Scientist: How does a nanobody grip a helical surface that mixes greasy side chains with exposed backbone groups seeking hydrogen bonds? The target is a reverse transcriptase zinc-binding domain-containing protein from Digitaria exilis.

Its sequence is: MHLLFSCPFAQACWIYLGVLWDLSLHFDIMILRVRESFGSIIFREVIIMAMWSIWTHRNSIIFDGGSLSFMLWRRSFIEGMNSVILRVKPIMKDKINLWLSSLL

The starting nanobody is: QVQLVQSGGGLVQAGGSLRLSCAASVRIYILPRMGWYRQAPGKQRELVADIRVTGRTIYADSGKGRFTISRDNAKNTVYLQMNRLKPEDTAVYYCHAVWGIITRREAWGQGTQVTVSS

Predicted structure:
């Protein structure tokens, strides 16, 4: 779906996350390529949270009359990731938390 | 996917000033960390200054009080203002960006020579 991948807002979100989509490929192959390069056991949960937060942010603009905001999206995504982090092994939680704090 | 293009640098007398520029191929407000490193001949690359998307700055002791890092989101550029330059500041200076909250990514600029003569 182009809304989740190719629009300028979505592209900024994926760049920030460090996820590179090859939109010239079939969707199944796109997902496999990112999963292979991702190398994390929480890939599915992270990608779903990213797509969900992009989708809901864009939908809130359409229905609520606001404007796209990378900073508001980032805050929502980080809050969602804190929920995901509660379900991962302690060593992975520590790495993700240190990585998040080092970027802010 | 992210490219960094540096400008500035060159030869300057001790006590002089230079401003280094680093332009990014994407909007810099999506790059959480940008900064400058330097490498003198025979030495390891070392941090000079770092600026976060929040505006927080970190300076190495060697340039503290003389160097200022800044972001200009409108020009998509990070600057390093270097004042009161000393011969020991002579090095190749590299722009650096770190992003990718899920998968760490980084990019380096091409490097620019700064030479401070006595």
């Amino acid at each position: 779906m182009h809304l989740l991948f190719s629009c300028p807002f979505a592209q900024a979100c994926w760049i920030y996350l460090g996820v590179l989509w090859d939109l010239s490929l079939h969707f199944d192959i796109m997902i496999l390529r990112v999963r292979e390069s991702f190398g994390s056991i929480i890939f599915r949960e992270v990608i779903i949270m990213a797509m969900w937060s992009i989708w809901t942010h864009r939908n809130s603009i359409i229905f609520d009359g606001g404007s796209l905001s990378f900073m508001l999206w980032r805050r929502s995504f980080i809050e969602g990731m804190n929920s995901v982090i509660l379900r991962v092994k302690p060593i992975m939680k520590d790495k993700i938390n240190l990585w998040l704090s080092s970027l802010l | 996917q992210v490219q960094l293009v540096q400008s500035g640098g060159g030869l300057v007398q001790a006590g002089g000033s230079l401003r280094l520029s680093c332009a990014a191929s994407v909007r810099i407000y999506i790059l959480p960390r940008m900064g400058w490193y330097r490498q003198a001949p025979g030495k390891q690359r070392e941090l000079v200054a770092d600026i976060r998307v929040t505006g927080r700055t970190i300076y190495a002791d060697s340039g503290k009080g003389r160097f200022t890092i800044s972001r200009d989101n409108a020009k998509n550029t990070v600057y390093l203002q270097m004042n009161r330059l000393k011969p020991e500041d002579t090095a190749v200076y590299y722009c650096h960006a770190v992003w990718g909250i899920i998968t760490r990514r980084e990019a380096w600029g091409q490097g620019t020579q700064v030479t401070v003569s006595s």

Colleague: It starts with CDR3 hydrogen-bonded to the target's backbone around Y16 and L17, and CDR1 against the target's A12, I15, Y16 and F70. All structures and binding changes here are computed predictions, not observations. Numbering is sequential along each chain, not an antibody scheme. Mutated residues are the binder's, and their contacts are the target's. Each candidate is compared with the reference, the best design so far.

Scientist: Take V26→P + Y29→W in CDR1. V26 grazes I15, and Y29 rests on F70.

Colleague: The pair is predicted to weaken binding. No reliable pose emerges, so either proline's rigidity or tryptophan's bulk could be responsible.

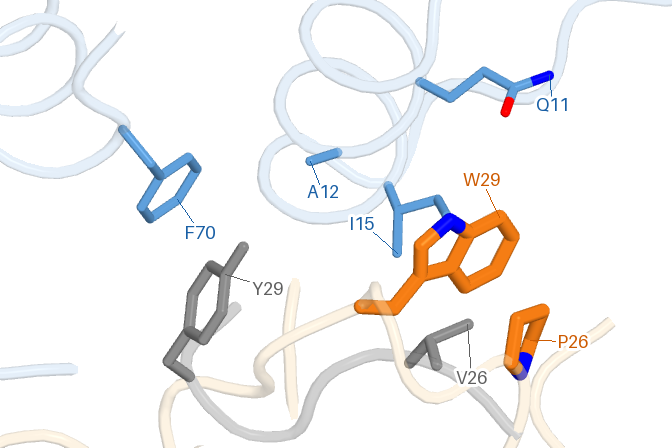
V26→P + Y29→W on the earlier pose near target I15 and F70, with old side chains gray, new ones orange and target residues blue. Here and below, any dashes link polar atoms that lie close in one sampled model; the discussion ignores those that don't recur across predictions.

Scientist: What about G100→A? This CDR3 glycine hydrogen-bonds to Y16, backbone to backbone.

Colleague: That is predicted to diminish binding, and the placement becomes uncertain. Even a methyl group may crowd the pairing or restrict a conformation that glycine allows.

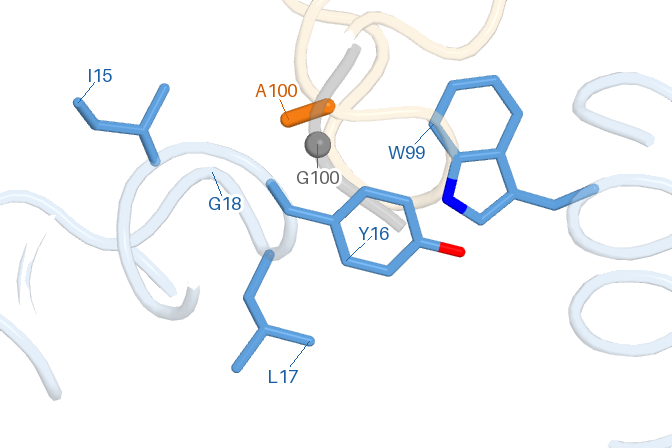
G100→A on the earlier pose, near target Y16 and L17.

Scientist: And Y29→S + G100→Y + T103→Y? Besides the F70 and Y16 contacts, this involves T103's backbone bond to L17.

Colleague: It is predicted to weaken binding, with no dependable pose. Losing glycine is a plausible cause, though the mutations aren't separated.

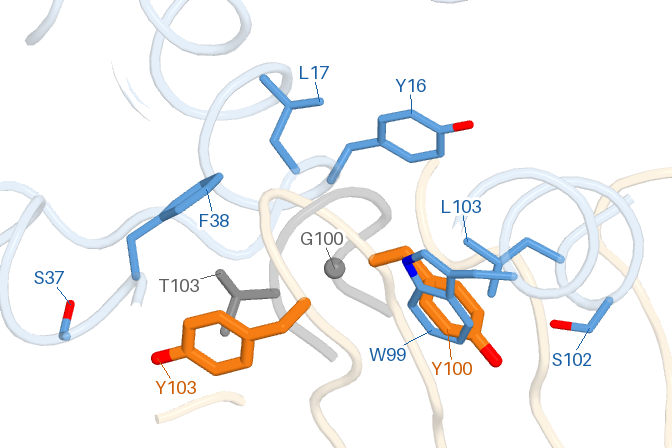
G100→Y + T103→Y on the earlier pose, near target Y16, L17 and S37.

Scientist: In CDR1, I30 nestles against A12, I15 and F70. How does I30→P fare?

Colleague: Proline is predicted to diminish binding. The binder has no settled position, perhaps because the ring distorts the loop and covers this nonpolar patch poorly.

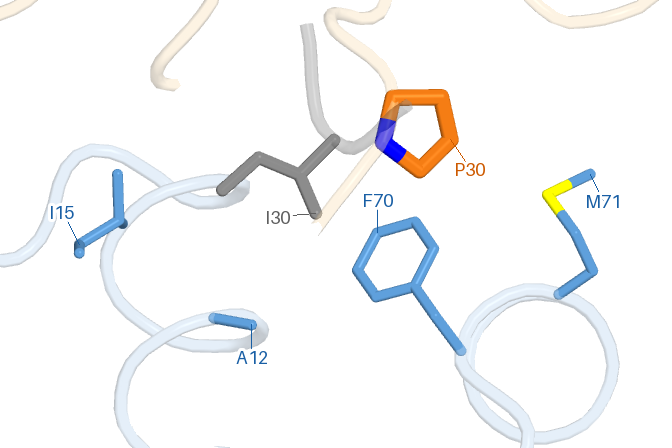
I30→P beside target A12, I15 and F70.

Scientist: Consider R33→H + T54→I + I101→V. R33 brushes S102 and L103, and T54 has no stable contact. I101 bonds to the backbone of Y16 and L17 and sits among those residues, F77, L103 and target W99.

Colleague: Binding is predicted to stay about the same. V101 keeps the hydrogen bonds but loses F77, while H33 and I54 make no lasting contact. Opposing effects could be cancelling.

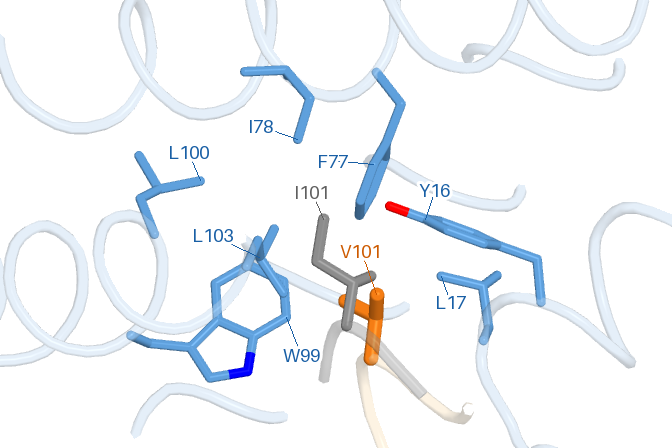
I101→V among target Y16, L17, F77, W99 and L103.

Scientist: What of Y29→F + I101→T, changing the F70 contact and that same pocket?

Colleague: Together they are predicted to weaken binding, leaving the pose unresolved. One removes a hydroxyl and the other adds one, and either might matter.

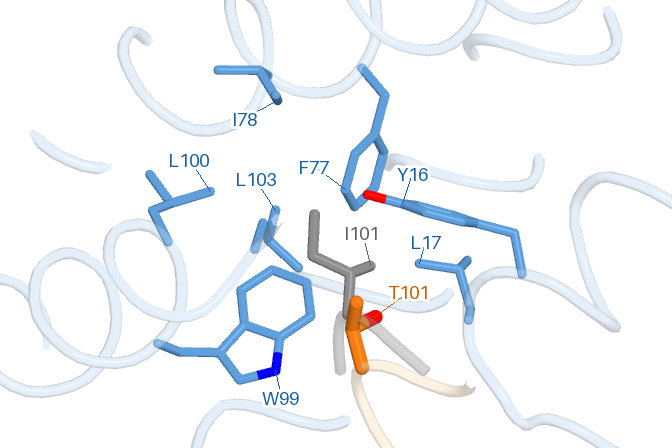
I101→T near target Y16, L17 and W99.

Scientist: Then I101→T alone, in the pocket by L17 and target W99?

Colleague: It too is predicted to weaken binding, without a trustworthy pose. Threonine probably pays for burying a hydroxyl among nonpolar side chains.

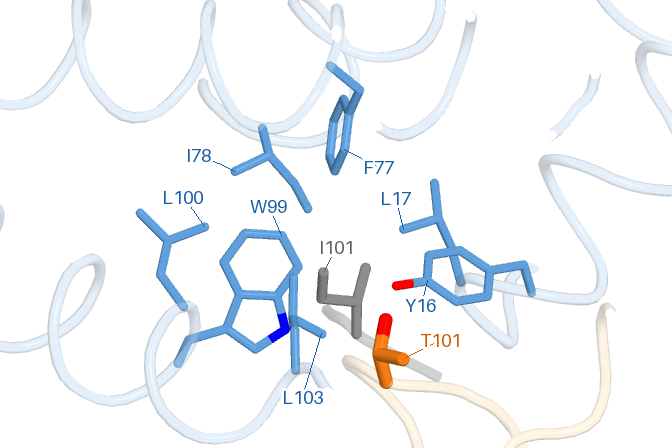
I101→T with target L17, F77, W99 and L103.

Scientist: And I101→V alone, at the same spot?

Colleague: Valine is predicted to strengthen binding and enters the reference. It loses F77 but keeps the backbone bonds, and binder T103 gains a hydrogen bond to S37. Valine is shaped like threonine, so the pocket seems to prefer nonpolar groups. The mutations at 33 and 54 apparently masked this gain.

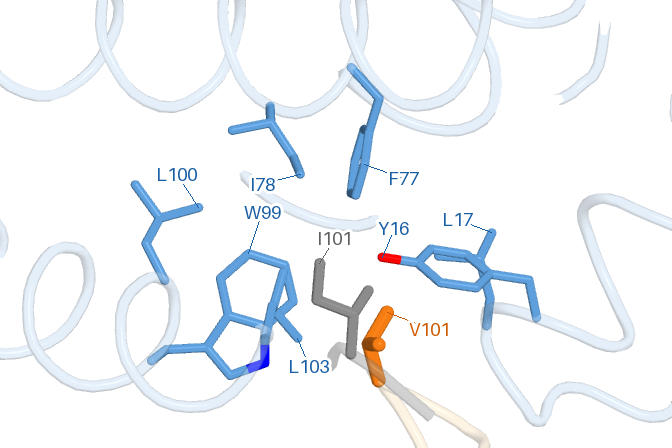
I101→V beside target Y16, L17, F77 and W99.

Scientist: How about P32→I + V101→A? P32 in CDR1 touches Y16, and V101 touches Y16, L17, L103 and target W99.

Colleague: This candidate is predicted to boost binding, and both mutations carry forward. I32 reaches L103, while A101 keeps its hydrogen bonds but no longer packs against target W99. Binder R52 now meets L104 and binder R104 bonds to S102, although binder W99 loses its bond to I15. The binder may settle closer to the target's C-terminus, but the credit can't be divided.

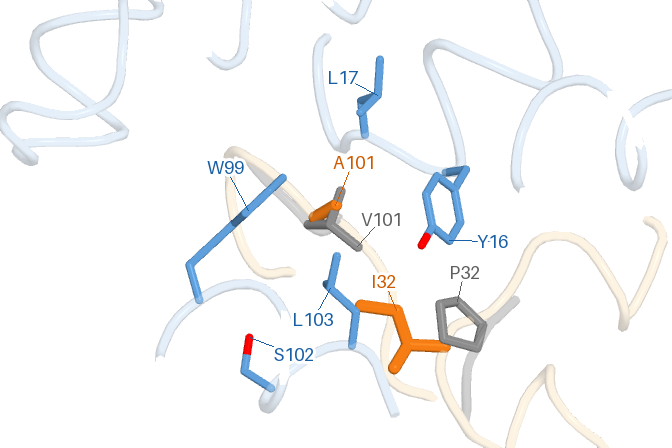
P32→I + V101→A near target Y16, L17 and L103.

Scientist: Take G100→S + T103→S + R104→W. The old residues hydrogen-bond to Y16, to L17 and S37, and to S102, respectively.

Colleague: They are predicted to weaken binding greatly, and no credible pose remains. Replacing glycine is suspect, as is losing arginine's hydrogen bond.

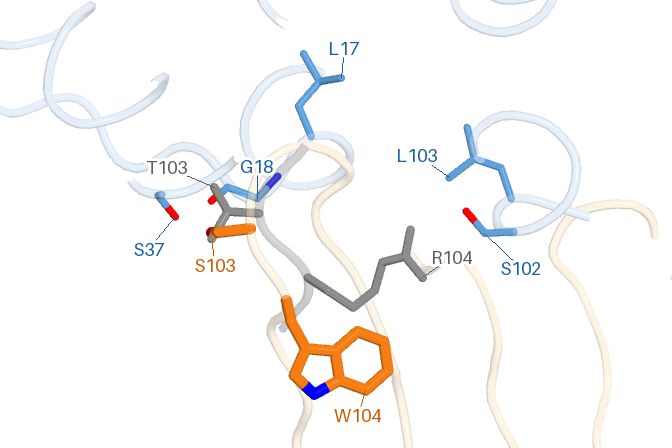
T103→S + R104→W on the earlier pose, near target S37 and S102.

Scientist: What about R52→F + A101→D + I102→M? R52 in CDR2 bonds to L104's backbone, A101 occupies the pocket, and I102 lies against L17, V19, F38 and V46.

Colleague: That is predicted to diminish binding sharply, with no clear docking. Burying aspartate's charge is a likely cost, though the other mutations may contribute.

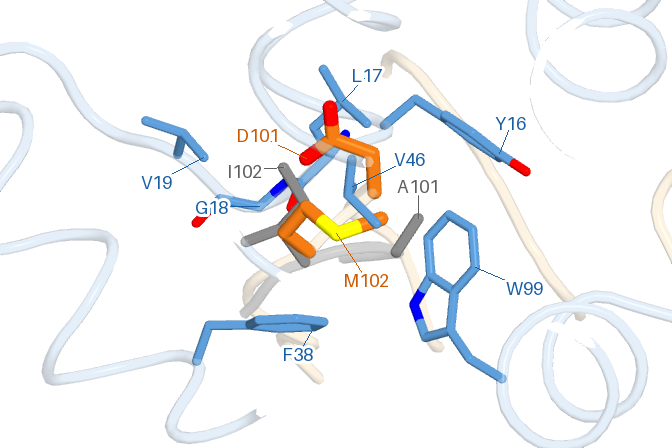
A101→D + I102→M on the earlier pose, near target L17, F38 and W99.

Scientist: And I32→E + T54→P + G100→K? I32 contacts L103, T54 skims R74, and G100 pairs with Y16.

Colleague: The set is predicted to weaken binding severely. Without a reliable pose, I can only suggest that charges suit neither the leucine contact nor the glycine site.

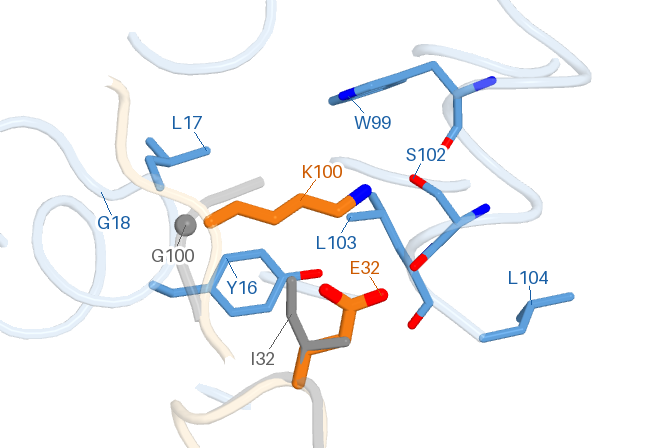
I32→E + G100→K on the earlier pose, near target Y16 and L103.

Scientist: Suppose Y29→T + G100→D + R105→T. Y29 touches F70 and M71, G100 bonds to Y16, and R105 bonds to G18's backbone.

Colleague: This is predicted to diminish binding substantially, and the arrangement is uncertain. Glycine's loss may again matter, along with shortening the side chain that reaches G18.

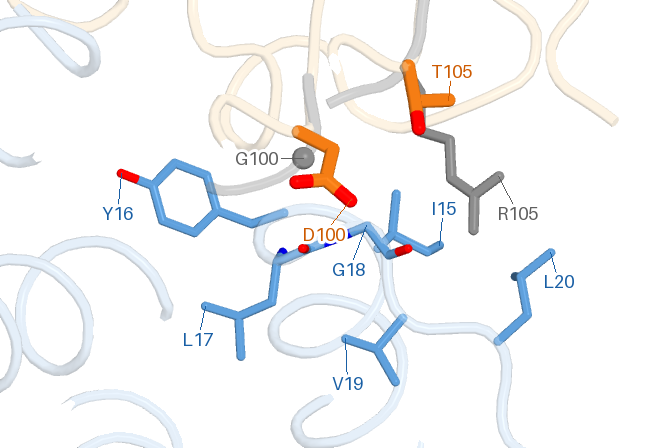
G100→D + R105→T on the earlier pose, near target Y16 and G18.

Scientist: What does A101→I do? Alanine touches Y16, L17 and L103, and this restores the starting residue.

Colleague: It is predicted to weaken binding greatly. Isoleucine keeps the backbone bonds and regains packing on target W99, but binder I32 loses L103 and binder R52 loses L104. The extra bulk seems to prop the other loops away from the target.

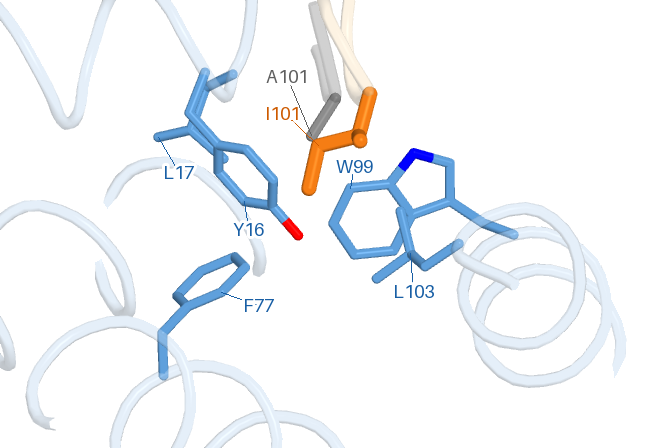
A101→I among target Y16, L17, W99 and L103.

Scientist: How about I30→V, at the patch of A12, I15 and F70?

Colleague: It is predicted to boost binding and joins the reference. Valine keeps those partners, and binder V53 in CDR2 now reaches F70. A shorter branched side chain may let that loop approach.

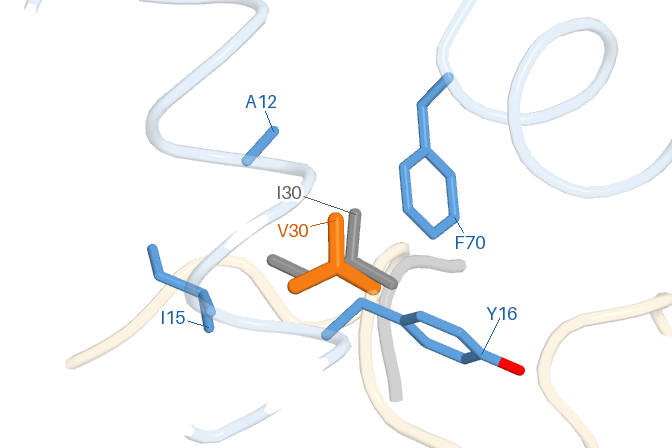
I30→V beside target A12, I15 and F70.

Scientist: Consider Y29→D + V98→A + T103→I. Y29 leans on F70, V98 has no persistent contact, and T103 bonds to L17 and S37.

Colleague: The combination is predicted to strengthen binding, so all three are kept. I103 retains the backbone bond and trades the S37 hydrogen bond for packing against V19, V34 and S37. D29 only grazes F70, and A98 stays clear. The new nonpolar contact is a plausible source of the gain, though it isn't isolated.

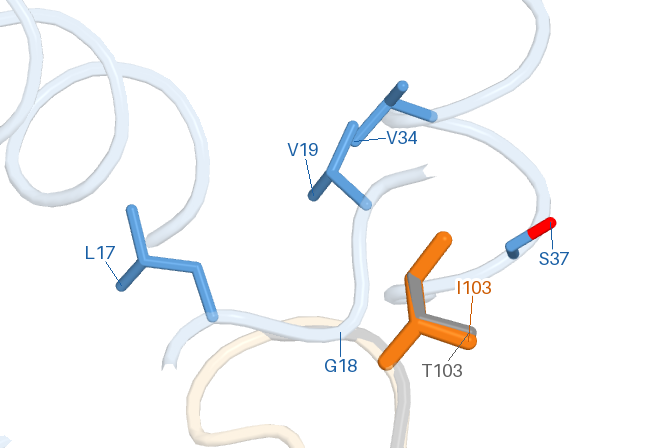
T103→I near target V19, V34 and S37.

Scientist: And I32→H + G100→A + R104→K? I32 touches Y16 and L103, G100 bonds to Y16, and R104 bonds to S102.

Colleague: These are predicted to diminish binding markedly. H32 bonds to S102's backbone, but K104 makes no stable contact. A100 presses on Y16, and binder A101 loses its backbone bonds to Y16 and L17. The added methyl may displace the loop, though it isn't acting alone.

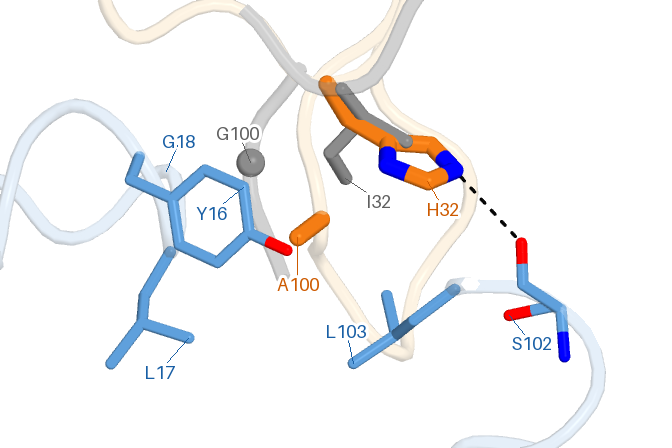
I32→H + G100→A near target Y16, L17, S102 and L103.

Scientist: Which design comes out best overall?

Colleague: The one carrying Y29→D + I30→V + P32→I + V98→A + I101→A + T103→I. It is predicted to bind far more strongly than the start, with a confidently modelled interface.

Its sequence is: QVQLVQSGGGLVQAGGSLRLSCAASVRIDVLIRMGWYRQAPGKQRELVADIRVTGRTIYADSGKGRFTISRDNAKNTVYLQMNRLKPEDTAVYYCHAAWGAIIRREAWGQGTQVTVSS

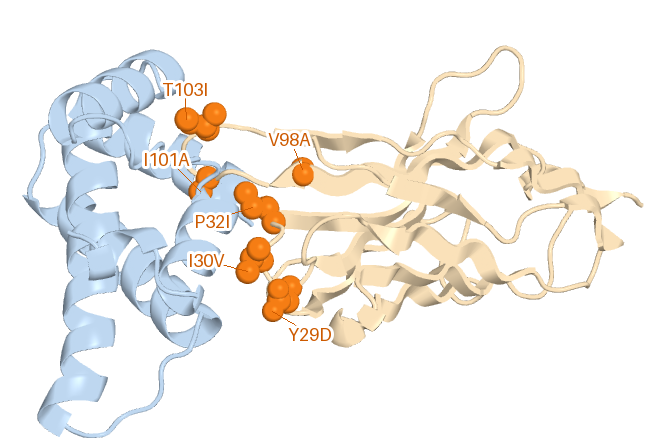
The final complex, with the target pale blue, the binder pale orange and side chains that differ from the start as orange spheres.

Scientist: So what does this target want from a binder?

Colleague: The predictions favor CDR3 residues 100 to 103 pairing with the target's backbone at Y16 and L17, with glycine at 100 and a small nonpolar residue at 101. The best design puts isoleucines at 102 and 103 against the target's V19, F38, V46 and V34, valine at 30 against A12, I15 and F70, and isoleucine at 32 against Y16 and L103. Its arginines at 33, 52, 104 and 105 supply surrounding hydrogen bonds, though none is tested alone. The predictions argue against replacing the binder's G100, placing bulk or polarity at 101, or putting proline at 30.